The target was the UPF0102 protein SAMN02910406_01654 from Oscillospiraceae.

Target sequence: MQKKQNSRDIGEDYVCGYLRENGYEILERNFTVRGGEIDIIASQGNKIAFVEVKTRKVGALTTGESAITYTKKQRLIKTARVYLSKKNIKAFCRFDVAVVHHDGGKVVFFKYYRSAFDASSK

Starting minibinder sequence: MGPFNQAEKELFVATAETKDPREQLRLARELRRRYLAKMEQFSEEDRAFFPIFFRDTEAEALAEIAQ

All structures and binding changes described here came from computational prediction, and none was measured.

With E17K/E45H/F49H/R55E in place, the binder was predicted to fall far short of the running best, at this point the starting design. In that design, binder Glu17 in helix 1 formed a salt bridge with target Lys86. In helix 3, Glu45 paired with target Arg81, Phe49 packed against target Ile77, Lys78 and Arg81, and Arg55 made no lasting contact. The variant could not be placed reliably on the target. Putting lysine opposite lysine, removing an acid and making a hydrophobic contact more polar could each have contributed.

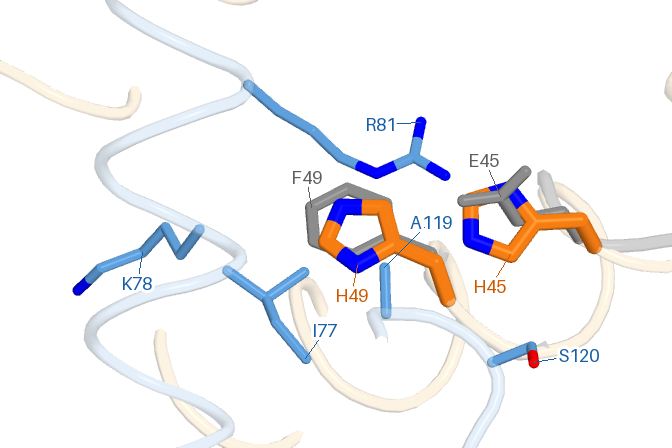
F49H and E45H are overlaid on the earlier pose near target Ile77, Lys78 and Arg81, with old side chains in gray, new ones in orange and target residues in blue. Only one of the repeated predictions is pictured each time, with dashes for its possible hydrogen bonds; some don't hold up in repeat predictions, and the text doesn't count them.

Against the target, K19W made for a worse binder in the prediction. Binder Lys19, in the loop after helix 1, hydrogen-bonded to target Arg34 through its backbone. Tryptophan kept that bond, which needs no particular side chain, but its large ring found no additional packing. The contacts did not explain the decline.

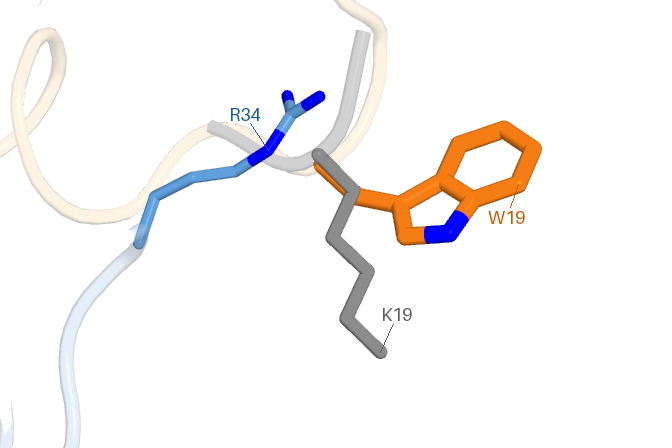
K19W is shown beside target Arg34.

With I52V/F53P/R55P/D56V, modelled binding came out far weaker than for the running best. All four positions lay in the binder's helix 3. Phe53 had rested against target Lys78, Ile52 had only grazed target Tyr70 and Gln74, and Arg55 and Asp56 had no consistent partners. No dependable bound arrangement emerged. Proline lacks the backbone amide hydrogen that a helix needs, so two of them may have distorted this helix, on top of the loss of an aromatic contact.

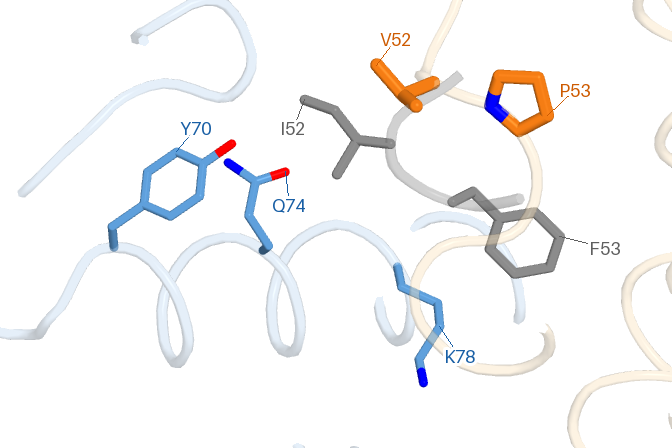
I52V and F53P are superimposed on the earlier pose with target Tyr70, Gln74 and Lys78.

For F12M/E17K/E45F/F49I, the predicted binding verdict was strongly unfavorable. Binder Phe12 in helix 1 had packed against target Arg81, Val82 and Ser85. This variant replaced both that ring and the ring of Phe49, and removed the binder acids that paired with target Lys86 and Arg81. Its position on the target was uncertain, and with so much changed, no single substitution could be blamed.

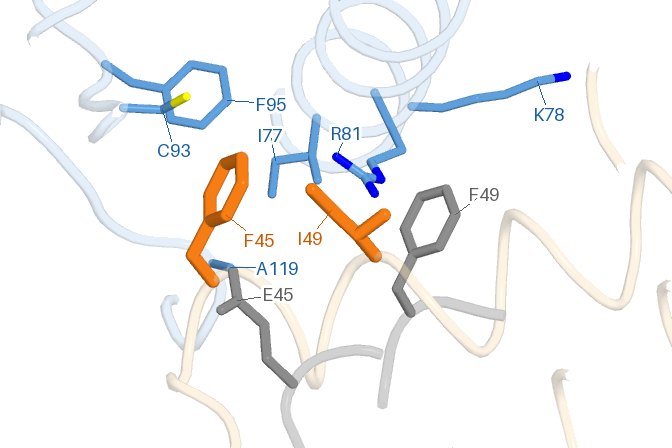
F49I and E45F appear with target residues including Ile77, Lys78 and Arg81.

Carrying T18I/F49S, the binder was predicted to underperform the running best by a wide margin. Binder Thr18, a loop residue, had only brushed target Arg34, whereas Phe49 had been well packed. The variant had no trustworthy pose. Serine is too small and polar to cover target Ile77 and the carbon stretches of Lys78 and Arg81, making F49S the likelier cause, although it was not tested separately.

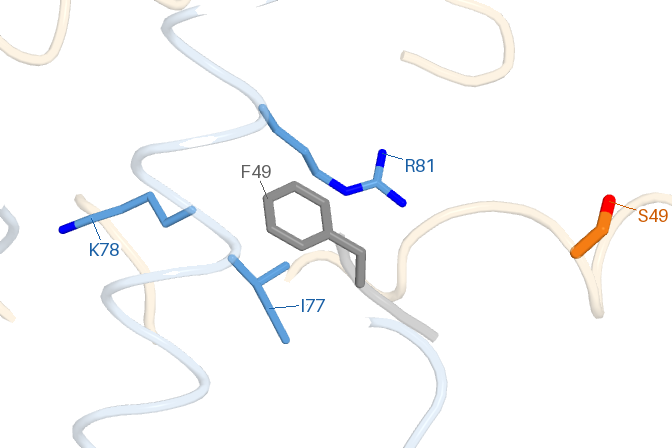
F49S is laid onto the earlier pose beside target Ile77, Lys78 and Arg81.

F49I on its own made for a much worse binder in the model. Isoleucine kept binder position 49 hydrophobic, yet the complex could no longer be predicted with confidence. Hydrophobicity alone was evidently not enough in the starting background. A shorter, branched side chain probably could not span target Ile77, Lys78 and Arg81 as the flat ring had.

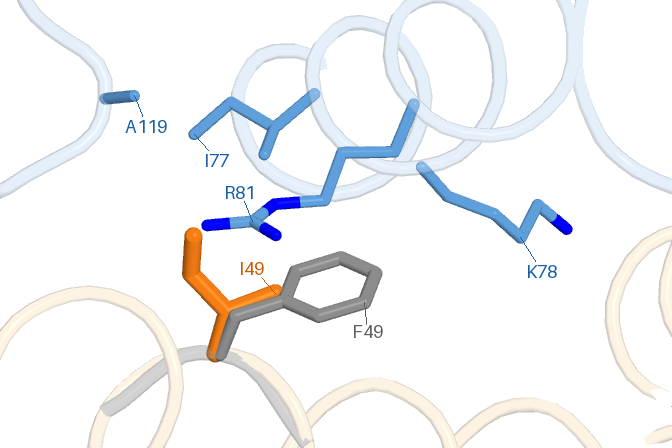
F49I is overlaid on the earlier pose with target Ile77, Lys78, Arg81 and Ala119.

With T18Y/E60Q, computed binding was weaker than for the running best. Binder Glu60 in helix 3 had formed a salt bridge with target Arg75, and glutamine offered a similar shape without the charge. Tyrosine added bulk at binder position 18, previously at the fringe of target Arg34. Either change might have mattered, and the pose was too uncertain to distinguish them.

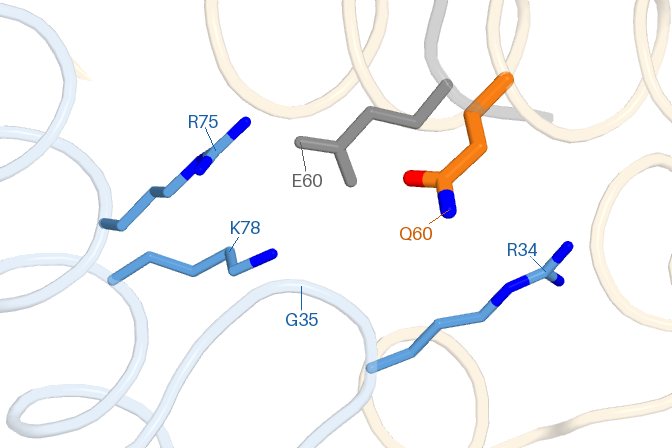
E60Q is shown with target Arg34, Gly35, Arg75 and Lys78.

The predicted verdict on F12E/I52N/F53D/E64Y was heavily unfavorable. Binder Phe12 and Phe53 became acids, the peripheral Ile52 became polar, and Glu64 in helix 3 lost the charge that had paired with target Arg34. No convincing complex resulted. Acids might seem suited to a surface rich in lysine and arginine, but these phenylalanines had supplied nonpolar packing, which a carboxylate replaces poorly.

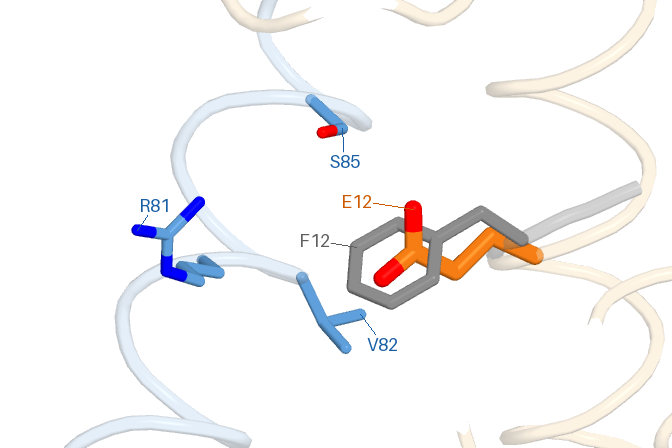
F12E is superimposed on the earlier pose near target Arg81, Val82 and Ser85.

With F12M/F49R/F53W/E64Q in place, the binder was expected to trail the running best badly. Three packing phenylalanines of the binder changed together, and its acid facing target Arg34 was neutralized. The binding mode was left unresolved. Arginine at binder position 49 would have brought positive charge toward target Lys78 and Arg81, a plausible liability among several.

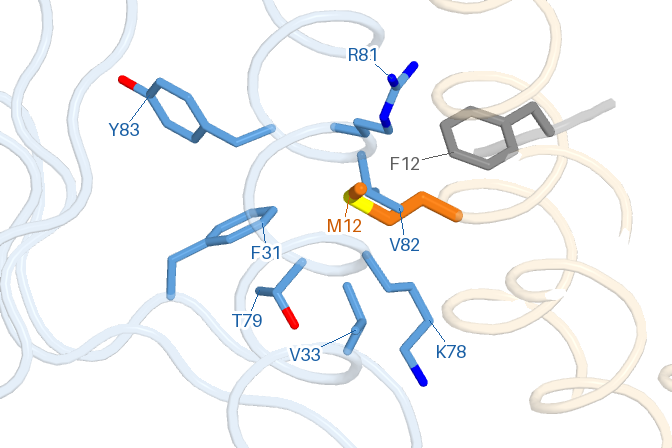
F12M is laid onto the earlier pose among target residues including Val33, Arg81 and Val82.

Against the target, K19W/Q24N/F49I/P51A made for a better predicted binder, and it became the running best. Binder Trp19 kept the backbone hydrogen bond to target Arg34 and now also packed against Val33 and Arg34. In the binder's helix 2, Asn24 preserved the hydrogen bond and packing that Gln24 had made with target Arg34. Binder Ile49 reached only target Ile77, and position 51 made no regular contact as either proline or alanine.

K19W and F49I had each lowered predicted binding alone, so their effects depended on the surrounding sequence. Removing a proline may have steadied helix 3, or the shorter Asn24 may have made room for the tryptophan. Neither Q24N nor P51A was isolated, so these remained inferences.

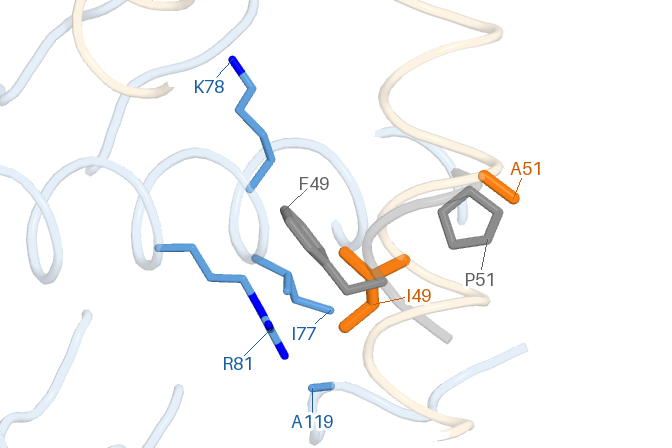
F49I and P51A are shown with target Ile77, Lys78, Arg81 and Ala119.

With E64K, predicted binding came out weaker than for the new running best. Binder Glu64 had formed a salt bridge with target Arg34, which the lysine hardly reached. The bridge between binder Glu60 and target Arg75 also disappeared, and new packing of binder Met1 on target Arg81 did not make up the difference. The charge reversal suggested that this end of helix 3 was better kept acidic.

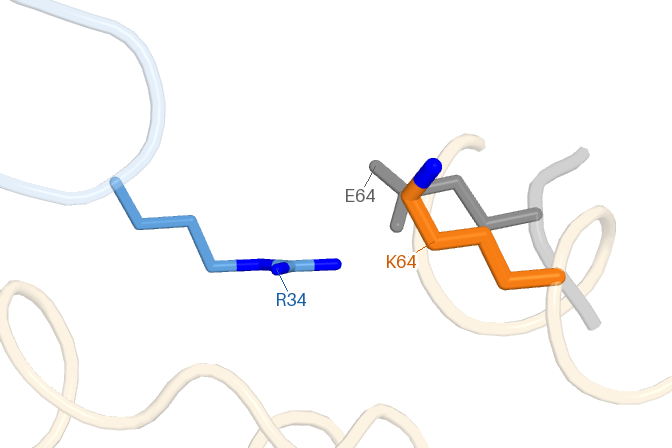
E64K appears beside target Arg34.

For F12L/E45K, the modelled verdict was strongly unfavorable. In the running best, binder Phe12 still packed against target Arg81, Val82 and Ser85, while Glu45 lay against target Ser120. The variant could not be positioned with any certainty. Leucine offered less packing surface, and lysine added positive charge near a basic region, so either could have been responsible.

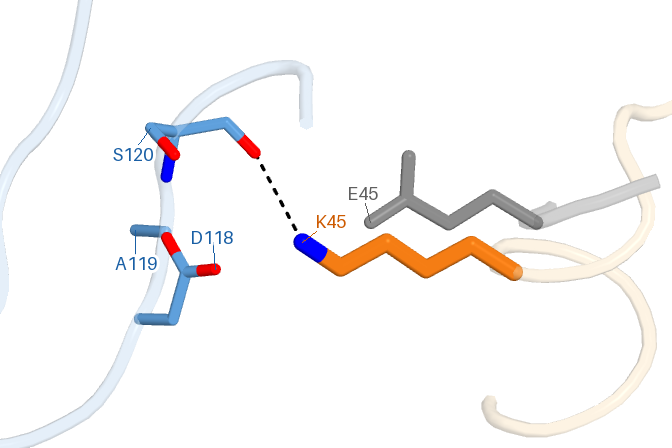
E45K is shown with target Asp118, Ala119 and Ser120.

With G2E/P3A in place, the binder was predicted to outperform the running best, and both substitutions were carried forward. Neither position, in the binder's N-terminal loop, held a persistent target contact before or after, but neighboring Met1 gained packing on target Arg81. Replacing glycine and proline may have changed how the terminus lay, and the extra negative charge may have suited the basic surface. The contacts explained the gain only in part.

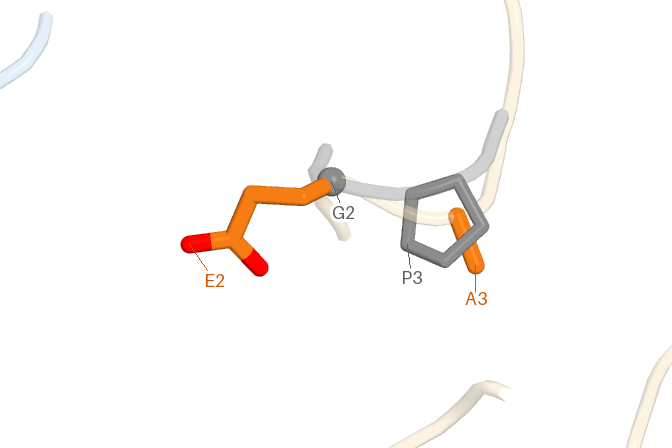
G2E and P3A are shown, with no target residue close enough to be drawn.

F12L alone made for a far worse binder in the prediction. Binder Phe12 had been packing against target Arg81 and Val82, and with leucine there was no credible pose. This single substitution showed how much the modelled interface depended on position 12. The broad aromatic ring probably filled the site in a way that a smaller aliphatic side chain could not.

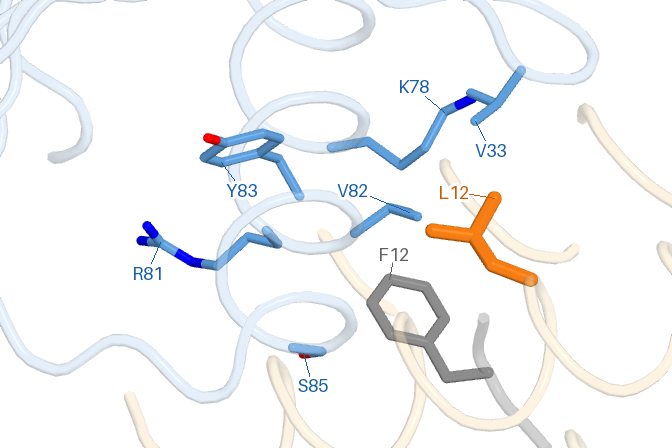
F12L is overlaid on the earlier pose among target residues including Arg81, Val82 and Ser85.

With I49F, computed binding came out stronger, and this variant became the running best. Binder Ile49 had by now been touching target Ile77 and Lys78, and the restored phenylalanine extended that packing to Arg81. Binder Phe12 also regained target Ser85, while binder Met1 and Ile52 lost their packing on target Arg81 and Gln74, respectively. Phenylalanine had now beaten isoleucine in two backgrounds, suggesting that the earlier four-substitution gain had come despite F49I.

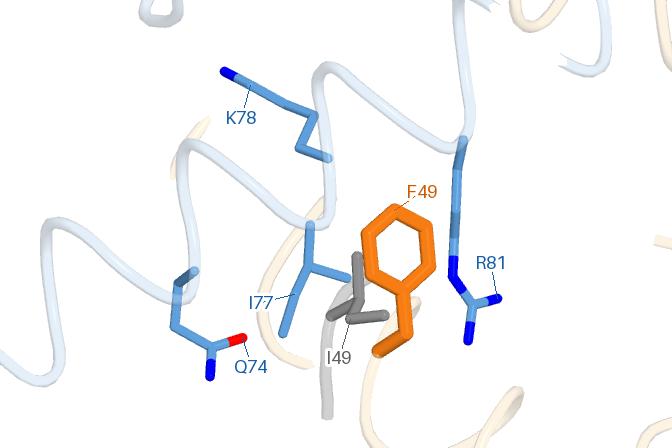
I49F is shown with target Gln74, Ile77, Lys78 and Arg81.

For E2M/E45Y/I52W/E60H, the predicted verdict was neutral, and the running best was retained. Three binder positions traded marginal contacts for closer ones: Tyr45 packed on target Ser120 and Ser121, Trp52 packed on target Gln74, Arg75 and Lys78, and His60 hydrogen-bonded to target Arg75. Binder Asp56 also gained a salt bridge with that arginine. However, binder Glu2 had by this stage formed a salt bridge with target Lys90, which methionine gave up, and binder Phe12 lost target Ser85. The gains and losses may have cancelled out.

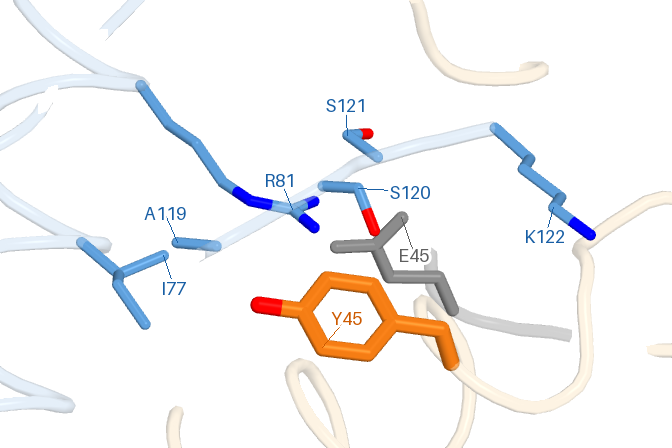
E45Y appears with target residues including Arg81, Ser120 and Ser121.

With K9Q/F12M/F49Q/F53Y in place, the binder was predicted to underperform the running best severely. Binder Lys9 in helix 1 had no steady partner, but the three phenylalanines had packed along the target helix from Ile77 to Ser85. No reliable complex was obtained. The result fitted the single substitutions at binder positions 12 and 49, and said little about Gln9 or Tyr53.

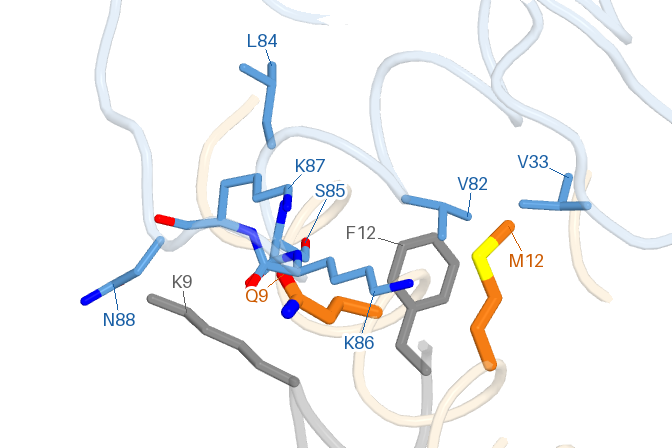
F12M and K9Q are superimposed on the earlier pose with target residues including Val82, Ser85 and Lys86.

The best design overall carried G2E/P3A/K19W/Q24N/P51A, with position 49 back to phenylalanine. It had a confidently modelled interface and was predicted to bind far better than the starting design.

Final sequence: MEAFNQAEKELFVATAETWDPRENLRLARELRRRYLAKMEQFSEEDRAFFAIFFRDTEAEALAEIAQ

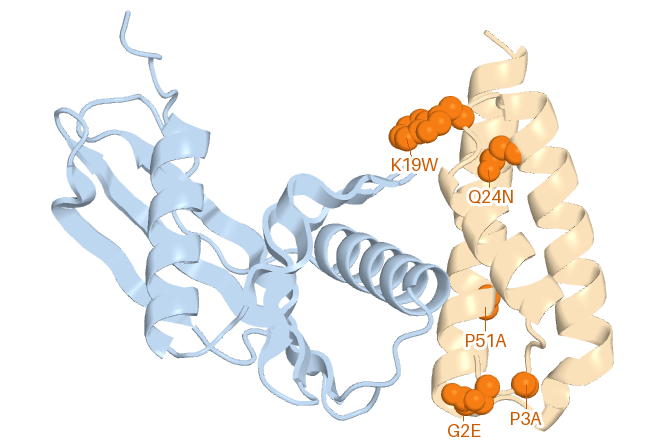
The whole final complex is shown with the target in pale blue, the binder in pale orange and the side chains that differ from the start as orange spheres.

For this target, the predictions favored aromatic packing along the helix bearing Ile77, Lys78, Arg81, Val82 and Ser85. The clearest preferences were for phenylalanine at binder positions 12 and 49, where even leucine and isoleucine, respectively, did worse. Binder Phe53 covered target Lys78 but was never changed alone. The small hydrophobic binder residues Val13 and Ala16 packed on target Val82 and were never varied.

At target Arg34, the favored design used backbone hydrogen bonds from binder Ala16 and Trp19, a hydrogen bond from Asn24 and a salt bridge from Glu64. Trp19 also covered target Thr32 and Val33, though it appeared in an improvement only alongside other substitutions. Binder Glu2, Glu17 and Asp46 supplied further acids for target Lys90, Lys86 and Arg81, respectively, while binder positions 45, 52 and 60 tolerated a joint change to aromatic side chains. The predictions argued against replacing the central phenylalanines, placing positive charge opposite the target's basic residues and, less directly, putting proline in helix 3.